# Mutating a nanobody against a Rhizobium DUF6894 domain-containing protein

Target sequence: MSKFYFKTNDNDGTWPGDSSFEFPTLMTAIEQAKKVLAEMAMDGIPDGNGRELSVEVENNDHQAVVVVSLVLNVEYMAPS

Starting nanobody (VHH): EVQLVESGGGLVQAGGSLRLSCVASGIILRYGSKAWYRQPPGNERDWVATIRKRTIDYADSVKGRFTVSRDNAKNTLYLQMNSLEPEDTATYYCWDKMNDIWGQGTLVTVSS

Modelled complex:
């Protein structure tokens, strides 16, 4: 088991990972971070073009090792 | 690794109050749907309340008496129970919808 912290960036701001989480591997922590990101999007998609939601996975030393993110882009296409 | 642990249950007189805690490990309580359920002795598990990022919904039987809150820094969900009645006697569980994980429960007994 290894300790990780999840720092999140949502439409309301950036929230520190105050509580540590234990996972067997970084890959299992990434899978949980993806689930968290999905729940963040269900609570509210990015609130502007080019805006992102993100989960930063930090190790026990608070060093970022992975960032998972969603970016909403709207591209207008000319009528044919 | 993903776990919910309830505490704070006990024996209380009718009209009294209790505050239950649900400490989460491996779950971020800020996001998604979390809930309190209760199971009265010899009965099915009943929904009590659900908390999402911006909304809290309560069962009609507890509305106005129970309050859900969340401390994201401590990764803890709370259930404040006021004006307790004997009918509130049950084992109380917290539930995380995202992972479909339940705690072990904490017993609340309300005496008349």

The site on the target combined a helical stretch (Q32, K35, V36, E39, M40, D43) with strand residues (F6, T8, D10, W15, F21). The starting nanobody met it with I28, R30 and Y31 in CDR1, K53 and R54 in CDR2, and M98 in CDR3. Numbering is sequential along each chain and follows no antibody scheme.

All structures and binding outcomes here were predicted, not measured. Each variant was made from the best design so far and compared with it.

## D57→N

Binder D57, in CDR2, had no lasting contact with the target. The asparagine variant outperformed the starting design in silico and was carried forward.

N57 made no lasting contact either, but binder R52 gained contacts with target M42 and the E39 backbone. Binder I28 lost target V36, and K53 lost its salt bridge to target D10. Removing a negative charge may have suited this acidic site.

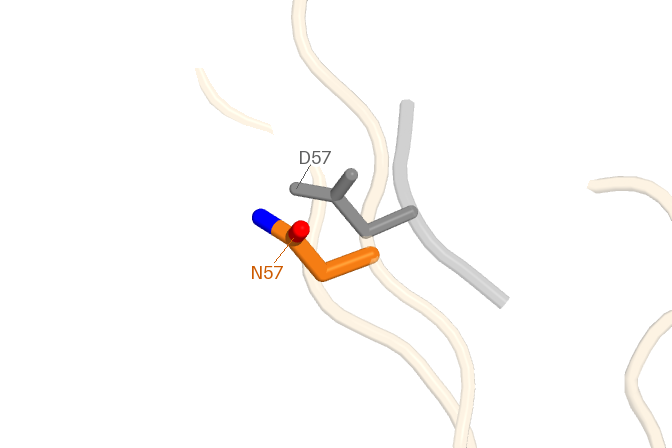
D57→N, with no target residue near enough to draw; close-ups show the old side chain in gray, the new in orange and target residues in blue. These views use one predicted model apiece and draw its polar contacts as dashes; the discussion ignores those that don't recur across predictions.

## G26→S + Y31→W + N99→S

Binder G26 grazed target F21, and N99 hydrogen-bonded to target Q32. Y31 hydrogen-bonded to target T8 and D10 and lay against V36 and M40. Computed binding went down sharply, and no reliable binding mode emerged.

Tryptophan is bulkier than tyrosine and lacks its hydroxyl, making it a plausible cause, but the three mutations were not separated.

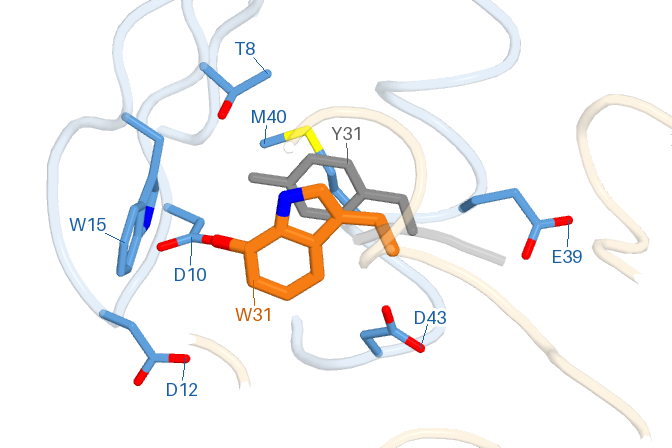
Y31→W among target T8, D10, W15, E39 and M40.

## N99→T

This variant changed only N99, the CDR3 residue hydrogen-bonded to target Q32. Predicted binding improved, and T99 was kept.

Threonine only brushed Q32. Binder R52, K53 and M98 also lost contacts with target M42, D12 and K35, respectively, so the contacts did not explain the gain.

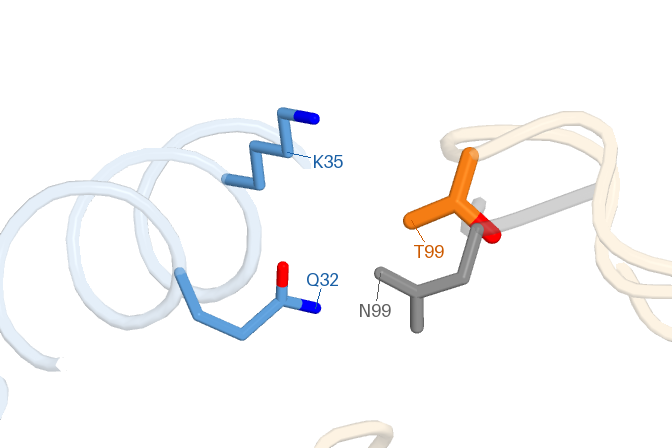
N99→T beside target Q32 and K35.

## D96→H

In CDR3, D96 sat close to another negative charge, target E39. The histidine variant underperformed in silico.

H96 hydrogen-bonded to E39, which looks like a good trade on paper. The contacts left the drop unexplained, though the aspartate might have helped organize the binder's own loops.

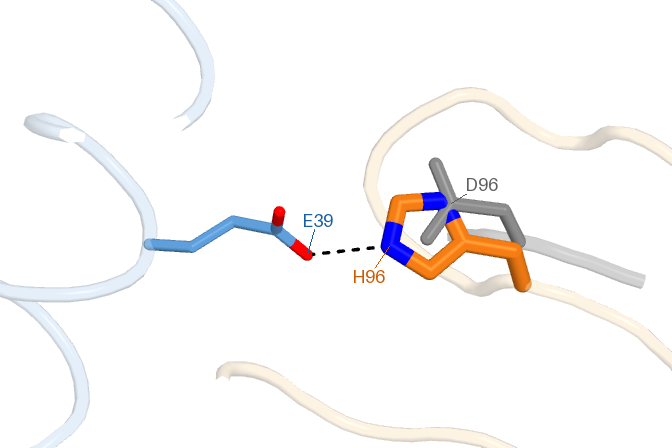
D96→H next to target E39.

## R30→F

R30, in CDR1, rested against target W15. Phenylalanine was predicted to be highly damaging, and the nanobody could not be placed with confidence.

Arginine can lay its flexible chain and charged tip along a tryptophan ring. A rigid, neutral phenyl group apparently could not substitute.

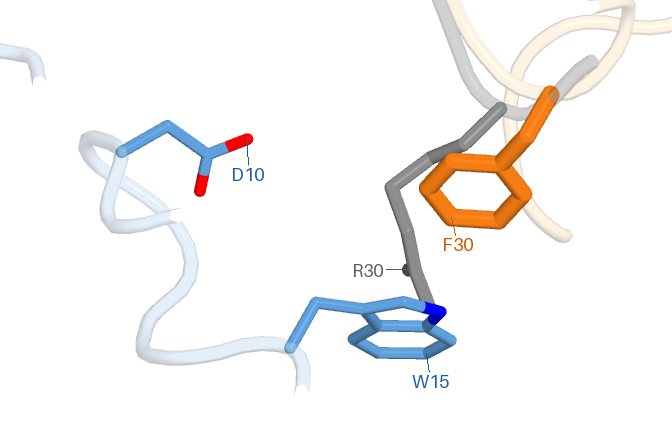
R30→F with target D10 and W15.

## R54→D

Binder R54 had begun with a salt bridge to target D12, but had no persistent contact in the best design so far. Reversing its charge left predicted binding essentially unchanged, and the mutation was not adopted here.

D54 also found no partner, which probably explains the tolerance.

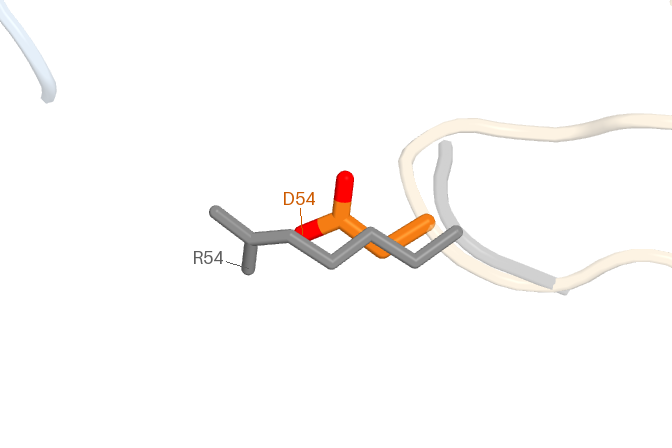
R54→D, with no target residue close enough to show.

## K34→H

K34, in CDR1, formed a salt bridge with target E39. With histidine there, computed binding fell steeply.

H34 made no stable contact, and the nanobody shifted. Binder Y31 left target D10 and touched W15, while I28 picked up target W15 and Q32. Histidine is shorter than lysine and mostly neutral, so it likely gave up a charge pair that held the loop in register.

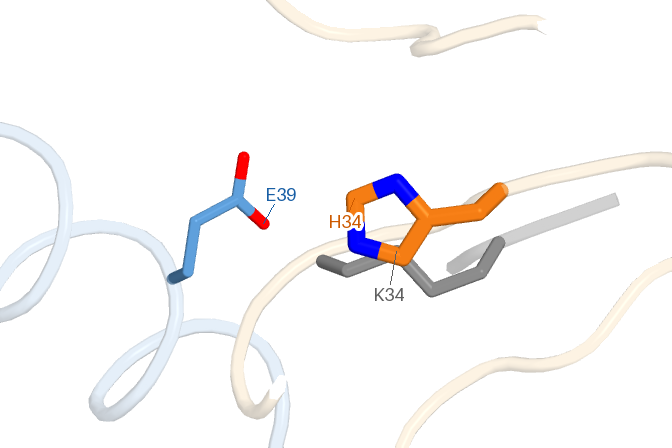
K34→H near target E39.

## G26→T

Binder G26 now hydrogen-bonded through its backbone to target Q32. Threonine reduced predicted binding.

T26 leaned on target S19 instead, binder S25 made a backbone hydrogen bond to that same residue, and I27 met target W15. A branched side chain may have pushed CDR1 out of the arrangement glycine allowed, at a cost the new contacts did not repay.

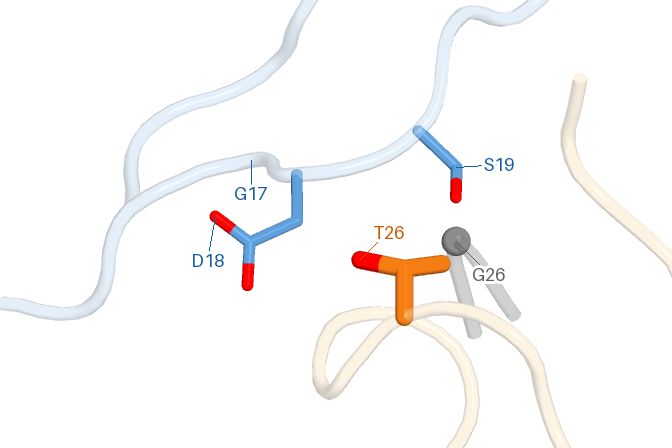
G26→T by target G17, D18 and S19, with the old binder overlaid on the new pose.

## R52→S

R52, in CDR2, by now made a salt bridge with target D43 and a hydrogen bond to the M42 backbone. The serine variant underperformed in silico.

S52 had no consistent contact, presumably because it lacked both the reach and the charge to engage this end of the helix.

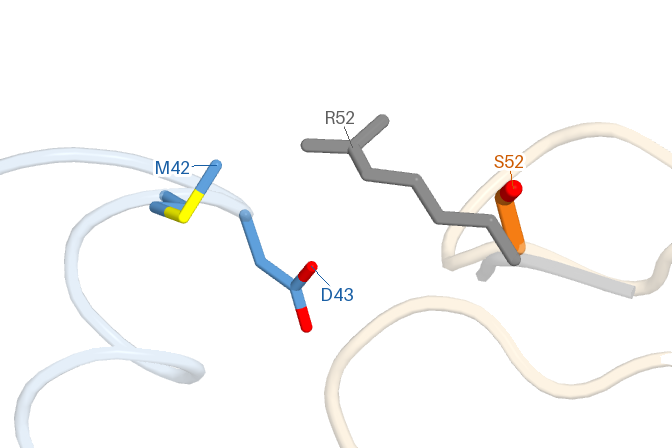
R52→S with target M42 and D43.

## R30→E

Here glutamate replaced the binder arginine lying against target W15. Predicted binding was greatly reduced, with no dependable model of the complex.

A carboxylate is a poor partner for an aromatic face and might also be repelled by target D10. Together with the phenylalanine result, this suggested that arginine's charge, reach or both mattered.

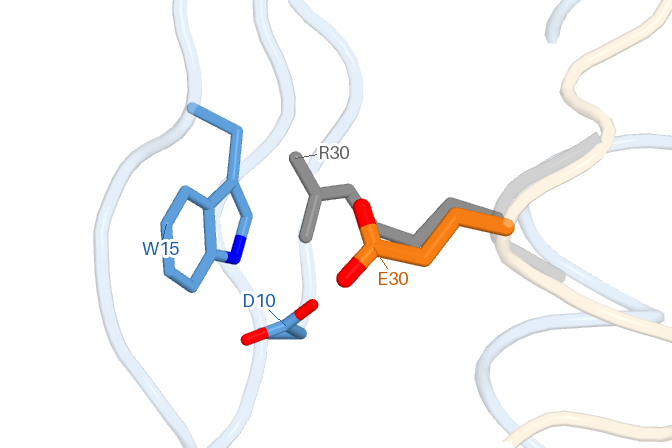
R30→E near target D10 and W15, with the variant overlaid on the earlier design's pose.

## G26→D

Aspartate took the place of binder G26, whose backbone bonded to target Q32. The change was predicted to be severely damaging.

D26 hydrogen-bonded to the backbone of target D18 and S19, and binder I27 gained target W15. As with threonine, the residue traded Q32 for the target's loop. Placing a negative charge near D18 may have added to the cost.

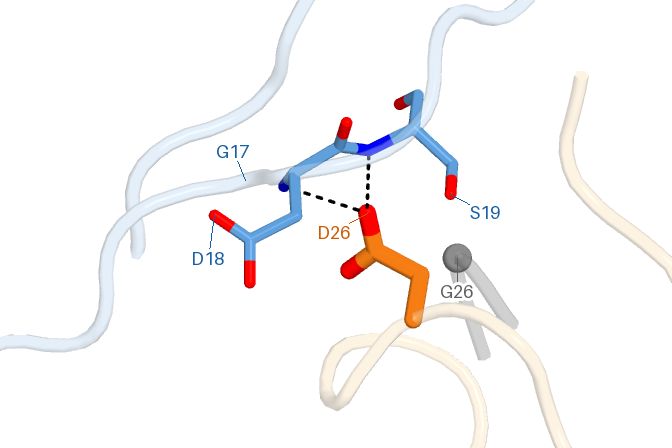
G26→D by target G17, D18 and S19, with the old binder overlaid on the new pose.

## S33→I + R54→D + T99→N

Binder S33 and R54 had no regular target partners, and T99 only skimmed target Q32. This variant outperformed the best design so far by a wide margin in silico, and all three mutations were carried forward.

I33 lightly touched target E39, D54 stayed out of contact, and the restored N99 hydrogen-bonded to target Q32 and K35. Binder M98 regained target K35, and E1 met target M1.

Since R54→D alone had been neutral and threonine had earlier been preferred at 99, it is tempting to credit I33, perhaps for bracing CDR1. It was never tested alone, however, and the mutations may have depended on one another.

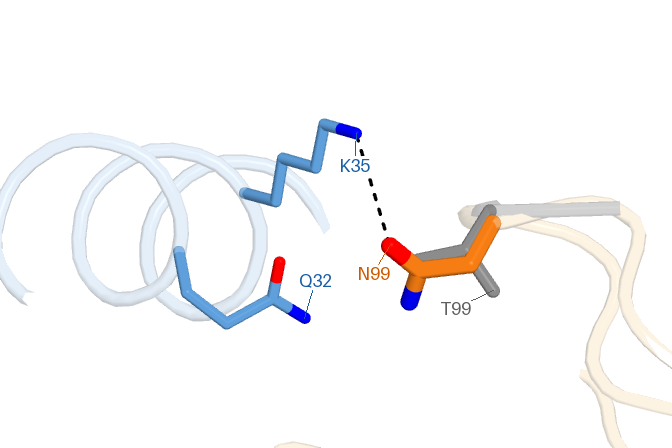
T99→N beside target Q32 and K35.

## Y31→K

Binder Y31 hydrogen-bonded to target T8 and D10 while nestling against V36, E39 and M40. Lysine sent computed binding sharply down.

K31 formed salt bridges with target D10 and D12 and still touched M40. Binder R30 gained a hydrogen bond to target T8, and N72 reached target W15. Even so, the charge pairs apparently could not replace a ring that filled the space between strand and helix.

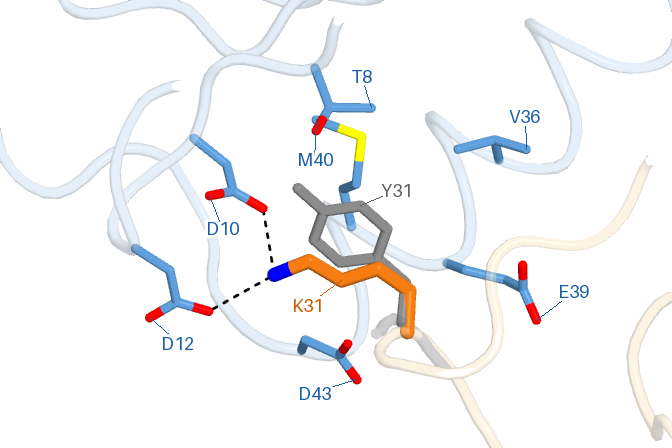
Y31→K among target T8, D10, D12, V36 and M40.

## G26→R + Y31→R + R52→D

All three binder residues were engaged: G26 with target Q32, Y31 with the target pocket around T8, D10 and M40, and R52 with target M42 and D43. Predicted binding dropped heavily, and no trustworthy placement was found.

Losing the tyrosine ring and putting an acid near target D43 were both plausible causes, although this variant could not apportion the loss.

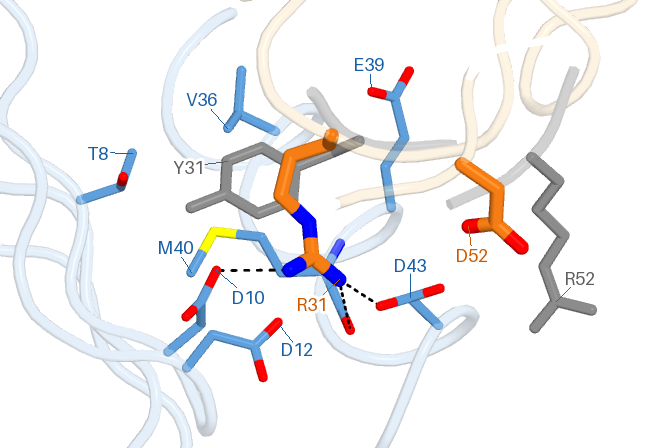
Y31→R and R52→D with target T8, D10, E39, M40 and D43.

## G26→P + G32→V + I33→L

Binder G26 and G32 made backbone hydrogen bonds to target Q32 and D43, respectively, while I33 grazed target E39. The combination underperformed badly in silico and yielded no convincing complex.

Proline and valine restrict the backbone far more than glycine, so either could have distorted CDR1. A contribution from leucine could not be excluded.

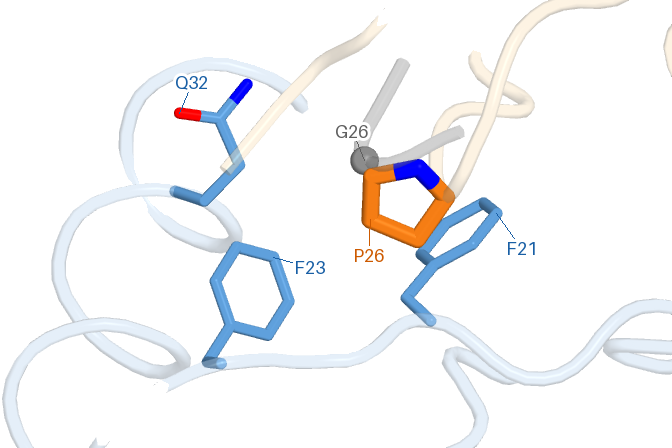
G26→P near target F21, F23 and Q32, with the variant overlaid on the earlier design's pose.

## G26→L + I28→T + I33→L

Binder G26 bonded to target Q32, I28 sat against target F6, F21 and V36, and I33 just reached target E39. Computed binding went down.

L26 kept the backbone bond and added contacts with target F21 and F23, T28 lost target F6, and L33 still grazed E39. Binder K53 regained its salt bridge to target D12, but E1 and V2 lost target M1, E22 and Q32. Poorer hydrophobic burial at 28 or a displaced N-terminus may have outweighed the gains.

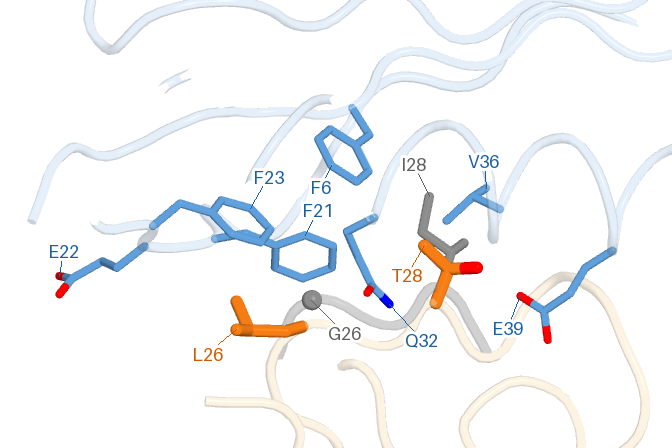
I28→T and G26→L with target F6, F21, F23, Q32 and V36.

## What this target wants from a binder

The best design overall came from S33→I + R54→D + T99→N, and its predicted binding was far better than that of the starting nanobody. With position 99 back to asparagine, its net mutations were S33→I + R54→D + D57→N.

Final sequence: EVQLVESGGGLVQAGGSLRLSCVASGIILRYGIKAWYRQPPGNERDWVATIRKDTINYADSVKGRFTVSRDNAKNTLYLQMNSLEPEDTATYYCWDKMNDIWGQGTLVTVSS

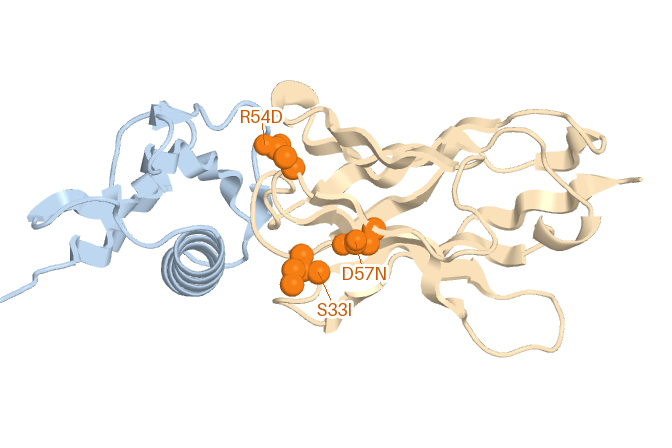
The final complex, with the target in pale blue, the binder in pale orange and side chains that differ from the start as orange spheres.

The predictions favor an interface built around CDR1. Binder position 31 wants tyrosine, with hydrogen bonds to target T8 and D10 and its ring against the helix. Arginine at 30 suits target W15, and lysine at 34 pairs with target E39. Glycine is preferred at 26. Glycine at 32 and a hydrophobic residue at 28, facing target F6, F21 and V36, also look useful, though these were changed only in combinations.

Outside CDR1, the models favor arginine at binder position 52 to reach target D43, and aspartate over histidine at 96 despite the nearby like charge. In the best design, binder M98 and N99 covered target Q32, K35 and E39, although the preference at 99 may depend on its neighbors.

The predictions argue against replacing binder Y31, removing the positive charge at 30, 34 or 52, or adding a side chain at 26, even when new contacts appear. The mutations that lasted all lay at positions with little or no direct contact, and they left the central contact residues intact.